# Varying a nanobody against a HesB-like protein

A tyrosine on a helix marks the binding site of this HesB-like protein from Desulfobacteraceae, between hydrophobic strand residues and a stretch rich in asparagine and glutamine. All structures and outcomes here reflect a computer model's judgment of the interface, with nothing measured at the bench.

Target sequence: MITVSKSAQEQVSAYFKNNQQDPQPIRIFVTSTCSGQSLSMALDKVTPEDSVFTHEGVDYIMETSLLEQAKPVEVEYTGTGFNITSKLELAGGCGSCGSSGSCCE

Starting nanobody: QVQLVESGGGLVQPGGSLRLSCAASGFPFFYYKMNWVRQPPGKGLEWVSDISGRGTRTTYVDSVEGRFTIIRDNDKKMVYLQMTSLKTEDTAVYYCAKDLPFQPPGSYEHEGQGTQVTVSS

Predicted structure:
Amino acid sequence: MITVSKSAQEQVSAYFKNNQQDPQPIRIFVTSTCSGQSLSMALDKVTPEDSVFTHEGVDYIMETSLLEQAKPVEVEYTGTGFNITSKLELAGGCGSCGSSGSCCE
Amino acid sequence: QVQLVESGGGLVQPGGSLRLSCAASGFPFFYYKMNWVRQPPGKGLEWVSDISGRGTRTTYVDSVEGRFTIIRDNDKKMVYLQMTSLKTEDTAVYYCAKDLPFQPPGSYEHEGQGTQVTVSS
């Protein structure tokens, strides 16, 4: 289950309008930095491995196996940025590689 | 895996022209606005230009407007920067960068080594 706040939906619509494009699918995925792992959003194509949730004509997608670990996922907009919360246990505060062998700066 | 590979830089005299190329892969290229940014010697990154995903809207920093043209080819997944009337102030390493939507304005991601442009008599 991916829920998207009304304020987040409005910001997403504004993004597509300002970019002069029809809505494209938005993927929620885990990203790794040396400050830890977090959830991020990017534009991507839907694949057979994805679960799709549509809000106000915009598809929000997440790999089904990841979603099963992360649900419920909530996307909010705080006025300065998007905030994504989930039940996913993310490696945080390690200051080291987020994926095996690659993240240590 | 996002990959951006810049090429086409070189040494040119003031007033000269140069065309930079960027080969993109690892993401759905036409979904994203693309940027050129540059790093002058000893300075931070400076945004130069962007082009919308469909190529219908372009913008430029004031110092290059009228001299530089950003172009994209979505079939070949290429971005170009046509530079004319080059000045010594244009000397920098040039990077192409994928836009980061849903981040603060002016957020972009570059992965390549860049291409050196040197304008010198």

Numbering runs sequentially along each chain rather than by an antibody scheme. At the start, binder F102 sits among target V12, Y15, I26, M41, L43 and F82, with binder P101 alongside. The nanobody's first binding loop lies against target L43 to K45, and its second faces target Q20 and D22. Each step mutates the working design, the best nanobody so far, and is compared with it.

## Step 1: F30E and R57L

Binder F30 only grazes target Q21, while binder R57 rests on target Q20. With both mutations, predicted binding is stronger, and the pair enters the working design.

E30 forms a salt bridge with target K45, and L57 lightly brushes target N18 and Q20. The new charge pair is a plausible source of the gain, although two residues change at once.

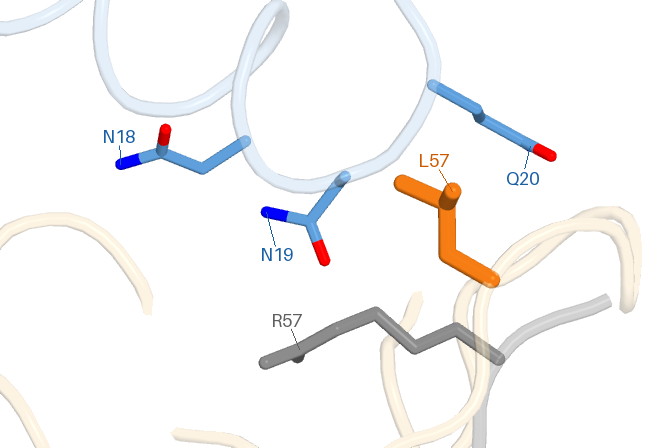
R57L near target N18, N19 and Q20, with the old side chain in gray, the new one in orange and target residues in blue. Here and below, any dashes link polar atoms that lie close in one sampled model; the discussion ignores those that don't recur across predictions.

## Step 2: Y31N and R54K

Binder Y31 lies against target Q24, P25, L43, D44 and K45, whereas binder R54 now just reaches target Q20. The variant scores far below the working design and is dropped.

It cannot be placed on the target with confidence. A small polar asparagine may cover the ring's surface poorly, but R54K could also contribute.

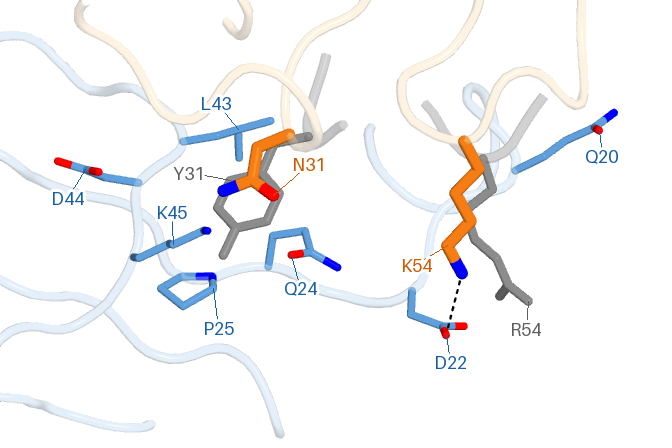
Y31N and R54K, with target Q20, D22, Q24, P25 and L43 to K45.

## Step 3: Y31R and G53N

Arginine replaces the broadly packed Y31 ring, and asparagine replaces G53, which has no consistent target contact. This is a much poorer predicted binder, so neither mutation stays.

No reliable binding geometry emerges. A positive charge near target K45 might be unfavorable, or asparagine might crowd the loop at position 53.

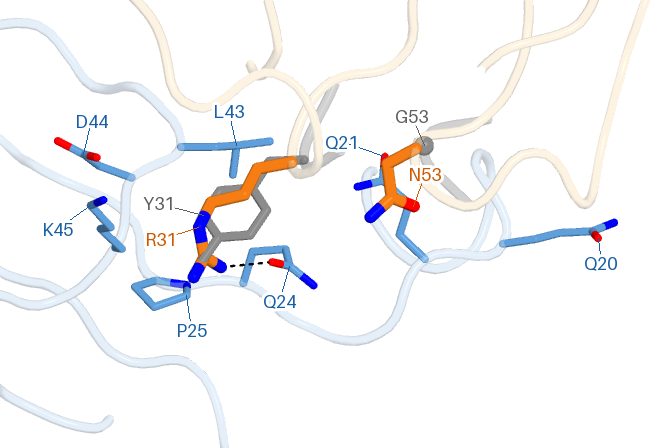
Y31R and G53N, with target Q20, Q21, Q24, P25 and L43 to K45.

## Step 4: Y32I

Binder Y32 leans on target L43 and hydrogen-bonds to its backbone. Predicted binding is far weaker with isoleucine, and tyrosine remains.

The modelled complex is too uncertain to read contacts from. Isoleucine has neither the ring's reach nor its hydroxyl, so it probably cannot replace that bond.

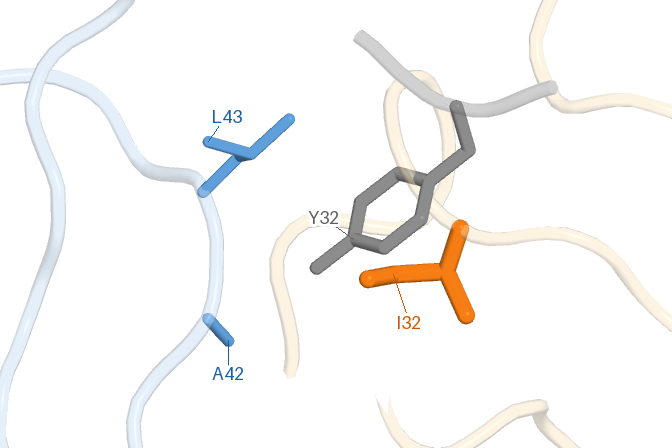
Y32I beside target A42 and L43.

## Step 5: L57Y and F102Y

Binder L57 skims target N18 and Q20, while binder F102 nestles among target Y15, I26, M41, L43 and F82. Putting tyrosine at both positions scores far lower, and the working design stands.

The variant has no dependable placement. Burying an unpaired hydroxyl in a hydrophobic pocket is usually costly, which makes F102Y a suspect without clearing L57Y.

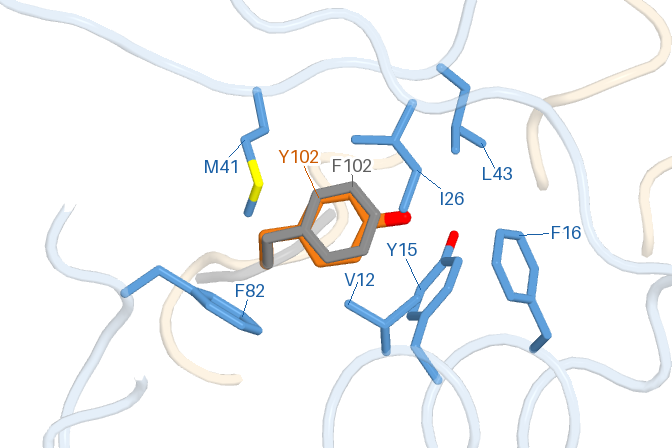
F102Y among target V12, Y15, F16, I26, M41, L43 and F82.

## Step 6: S52N

Binder S52 makes only glancing contact with target N19. Asparagine gives a better predicted binder and joins the working design.

N52 hydrogen-bonds to the backbone of target N19. Its longer side chain likely spans a gap that serine cannot, turning a near miss into a defined interaction.

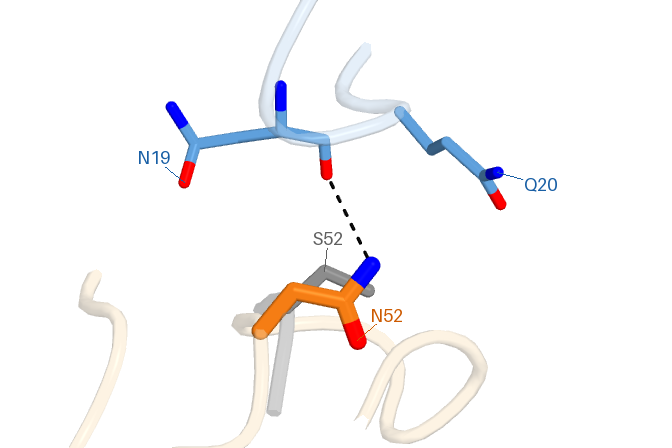
S52N beside target N19 and Q20.

## Step 7: L57T

In the updated working design, L57 rests against target N19 and Q20. Threonine scores below leucine and is set aside.

T57 gains a hydrogen bond to target Q20 but gives up the packing. An exposed hydrogen bond competes with water, so it may be worth less than the surface leucine covers.

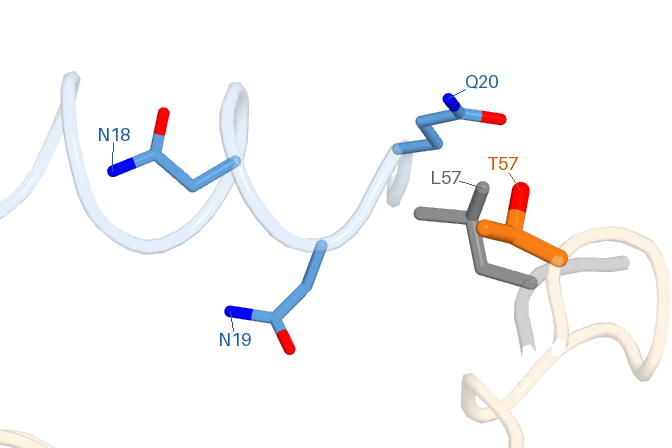
L57T near target N18, N19 and Q20.

## Step 8: D99I and P101L

Binder D99 has marginal contact with target Y15, and binder P101 sits against target Y15 and L43. Together these mutations greatly weaken predicted binding, and both are discarded.

The prediction settles on no trustworthy arrangement, so contacts cannot explain the loss. Removing a charge and a rigid proline may reshape the loop that carries F102.

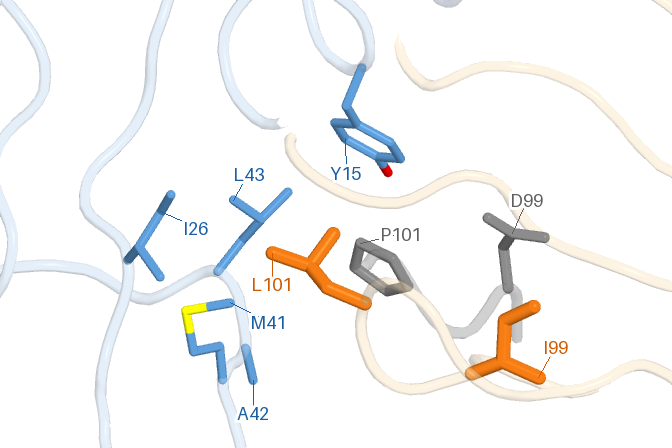
D99I and P101L, with target Y15, I26, M41, A42 and L43.

## Step 9: Y31F and P101L

Besides its ring contacts, binder Y31 now makes a backbone hydrogen bond to target Q21. Binder P101 still meets target Y15 and L43. The double mutant scores far below the working design and is not kept.

F31 retains the bond but loses target P25, while L101 adds target A42. Elsewhere, binder D99 gains a hydrogen bond to target Y15, but binder P28 leaves target K45 and binder F102 leaves target L43. These shifts suggest a disturbed fit, which this pair alone cannot assign to either mutation.

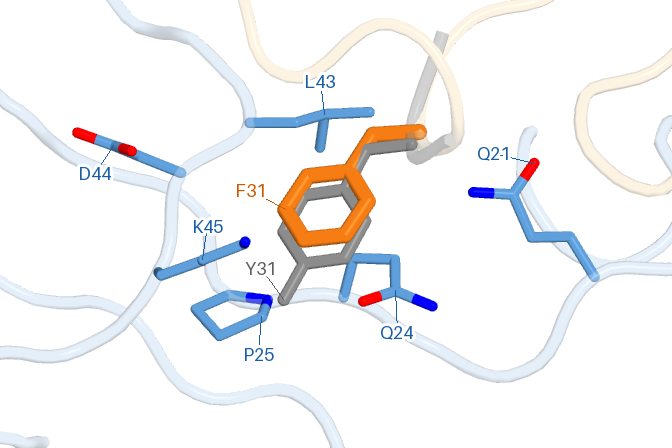
Y31F among target Q21, Q24, P25 and L43 to K45.

## Step 10: Y32F

This mutation removes just the hydroxyl from Y32, the binder residue bonded to the backbone of target L43. The result is a far poorer predicted binder, leaving the working design unchanged.

F32 still lies against target L43, but the hydrogen bond is gone. Because the ring is preserved, the comparison points strongly to the bond as tyrosine's key contribution.

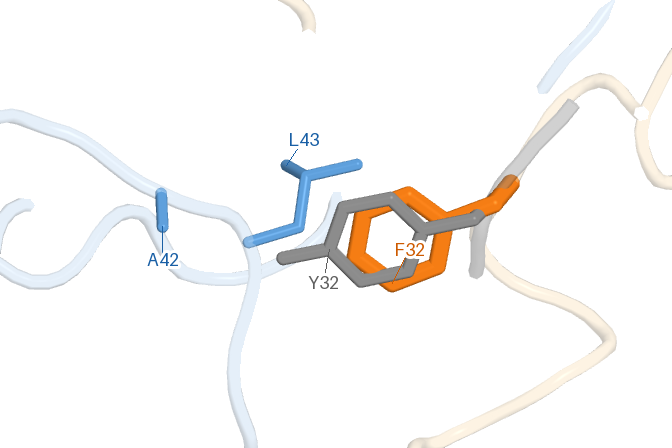
Y32F beside target A42 and L43.

## Step 11: G53A and P104A

Binder G53 lightly touches target Q21, and binder P104 has no lasting contact with the target. The alanine pair scores above the working design and is carried forward.

A53 still only grazes target Q21, and A104 gains no steady partner, so the contacts do not explain the improvement. A change in loop shape or flexibility is possible.

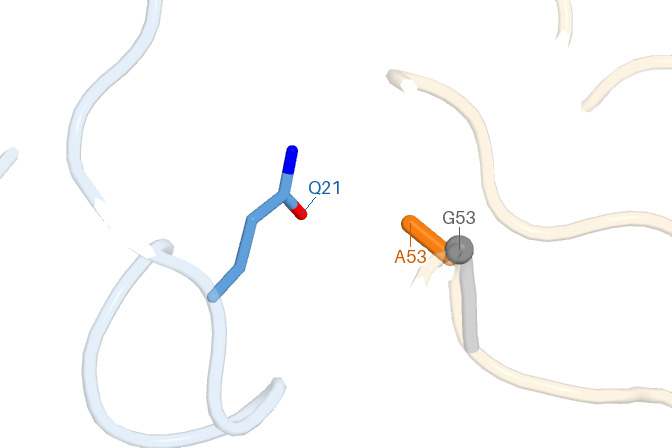
G53A beside target Q21.

## Step 12: Y32L and F102M

Binder Y32 supplies the bond to target L43, and binder F102 fills the hydrophobic pocket. Predicted binding becomes much weaker, so both aromatic residues stay.

L32 touches target L43 without bonding to it, and M102 stays in the pocket but misses that same leucine. Binder P28 and Y31 also lose target K45 and P25, respectively. The missing bond echoes step 10, and flexible methionine may add to the cost.

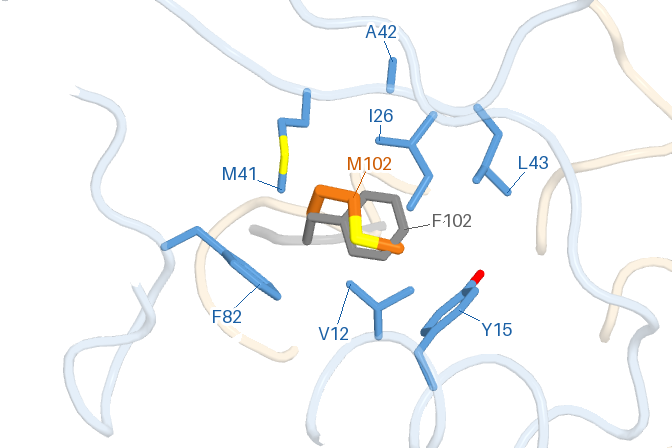
F102M among target V12, Y15, I26, M41, A42, L43 and F82.

## Step 13: Y31L

Binder Y31 spreads across target Q24, P25 and L43 to K45, with a backbone bond to target Q21. Leucine scores about level with it, and the working design keeps tyrosine.

L31 preserves the bond and the packing against target Q24, L43 and D44, while losing target P25 and K45. A sizeable hydrophobic side chain appears sufficient here, even without a ring.

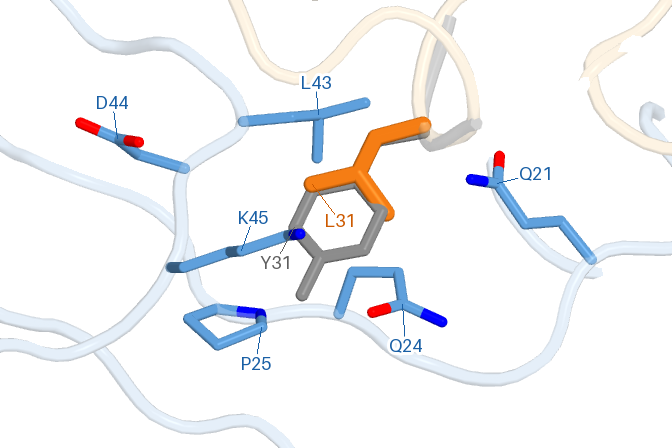
Y31L among target Q21, Q24, P25 and L43 to K45.

## Step 14: L57R

This mutation restores the starting arginine where binder L57 lies on target N19 and Q20. Predicted binding is weaker, and leucine is retained.

R57 merely skims target N18 and Q20. As with threonine, the more polar residue loses packing, suggesting that even these amide-bearing target residues offer a useful surface for leucine.

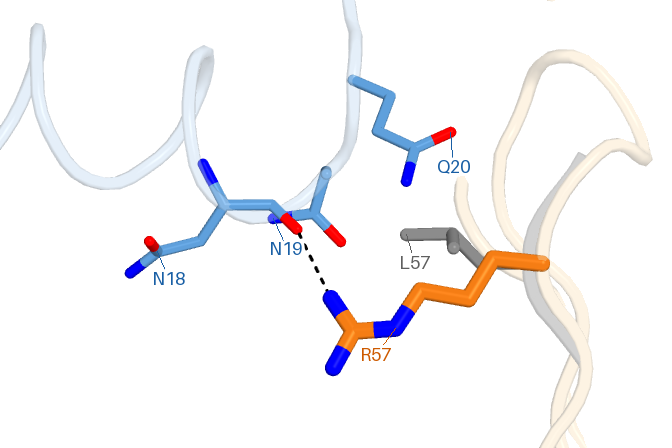
L57R near target N18, N19 and Q20.

## Step 15: P101I

Binder P101, which contacts target Y15 and L43, changes on its own here. The isoleucine variant scores far below the working design and is rejected.

I101 touches the same residues, although binder Y31 loses target P25. That small change hardly explains so large a drop. Proline's constraint on the backbone may be what matters, which would also fit both earlier P101L variants.

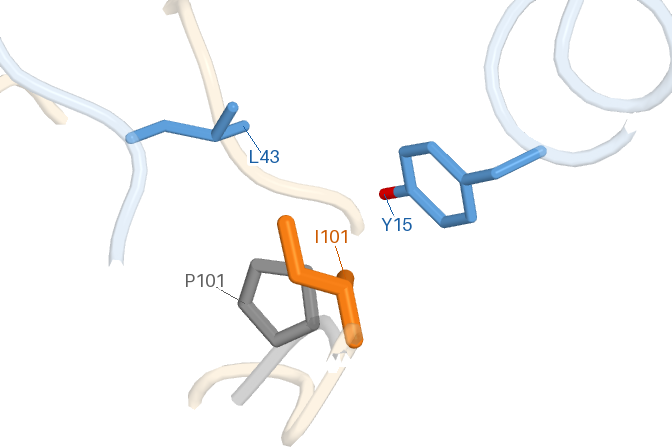
P101I beside target Y15 and L43.

## Step 16: P28T and L57R

Binder P28 rests on target D44 and K45, and binder L57 on target N19 and Q20. Mutating both yields a much poorer predicted binder, which is left behind.

T28 hydrogen-bonds to target D44 and still meets target K45, while R57 again makes only faint contact. Target Y15 gains a hydrogen bond from binder D99 but loses its packing with binder F102. The drop exceeds that of L57R alone, so P28T probably adds a cost despite its new bond.

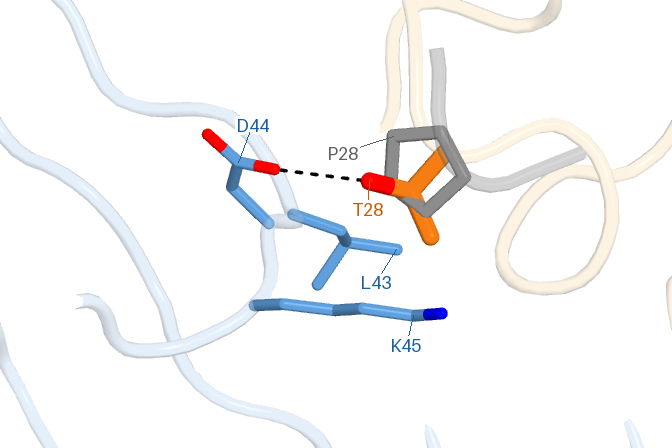
P28T beside target L43, D44 and K45.

## Step 17: P101L and F102L

Binder P101 and F102 both touch target Y15 and L43, and the phenylalanine also reaches target I26, M41 and F82. With two leucines, predicted binding is far weaker, and neither is adopted.

L101 keeps proline's partners, but L102 loses target Y15 and L43. Leucine may be too small to span the pocket, though losing proline could itself account for much of the decline.

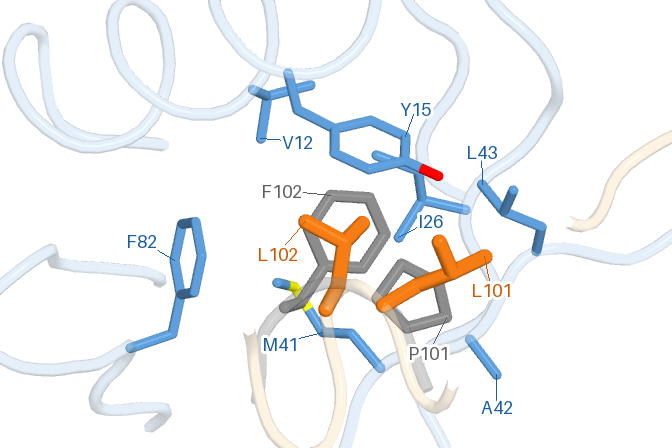
P101L and F102L among target V12, Y15, I26, M41, A42, L43 and F82.

## Step 18: Y31F and T56N

Binder Y31 covers target Q24, P25 and L43 to K45, while binder T56 hydrogen-bonds to target Q20. Predicted binding is essentially unchanged, and the working design stays as it is.

F31 loses only target P25, and N56 also bonds to target Q20. Both replacements seem to preserve the useful chemistry, making P101L the likelier cause of the loss in step 9.

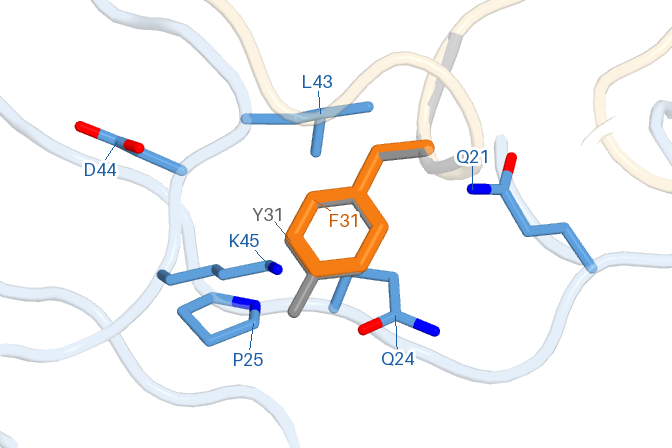
Y31F with target Q21, Q24, P25 and L43 to K45.

## The resulting design

The best design is the one from step 11, carrying F30E, S52N, G53A, R57L and P104A. It scores far above the starting nanobody, and its interface is predicted with confidence.

Final sequence: QVQLVESGGGLVQPGGSLRLSCAASGFPFEYYKMNWVRQPPGKGLEWVSDINARGTLTTYVDSVEGRFTIIRDNDKKMVYLQMTSLKTEDTAVYYCAKDLPFQAPGSYEHEGQGTQVTVSS

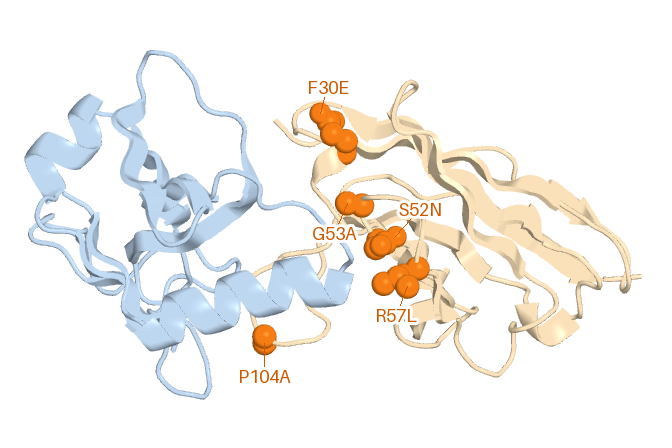
The whole final complex, with the target in pale blue, the binder in pale orange and side chains that differ from the start as orange spheres.

## What this target wants from a binder

The predictions favor a core of binder Y32, P101 and F102 around target L43 and Y15. Position 32 needs tyrosine's hydroxyl to reach the target backbone, and position 101 does best with proline. Phenylalanine suits the hydrophobic pocket at 102, although its replacements all come paired with other mutations. Position 31 is more permissive, accepting tyrosine, phenylalanine or leucine.

Around this core, the favored binder has an acidic residue at 30 facing target K45, asparagine at 52 reaching the backbone of target N19, and leucine at 57 lying on target N19 and Q20. Binder R54 and either threonine or asparagine at 56 offer hydrogen bonds to target Q20. Proline appears preferable at 28, and alanines at 53 and 104 help as a pair.

The predictions argue against removing the hydroxyl at 32, replacing the contacting prolines, or trading leucine's packing at 57 for a polar side chain. With less certainty, they also disfavor asparagine or arginine at 31 and departures from phenylalanine at 102. A new hydrogen bond seems to help predicted binding most when existing packing survives.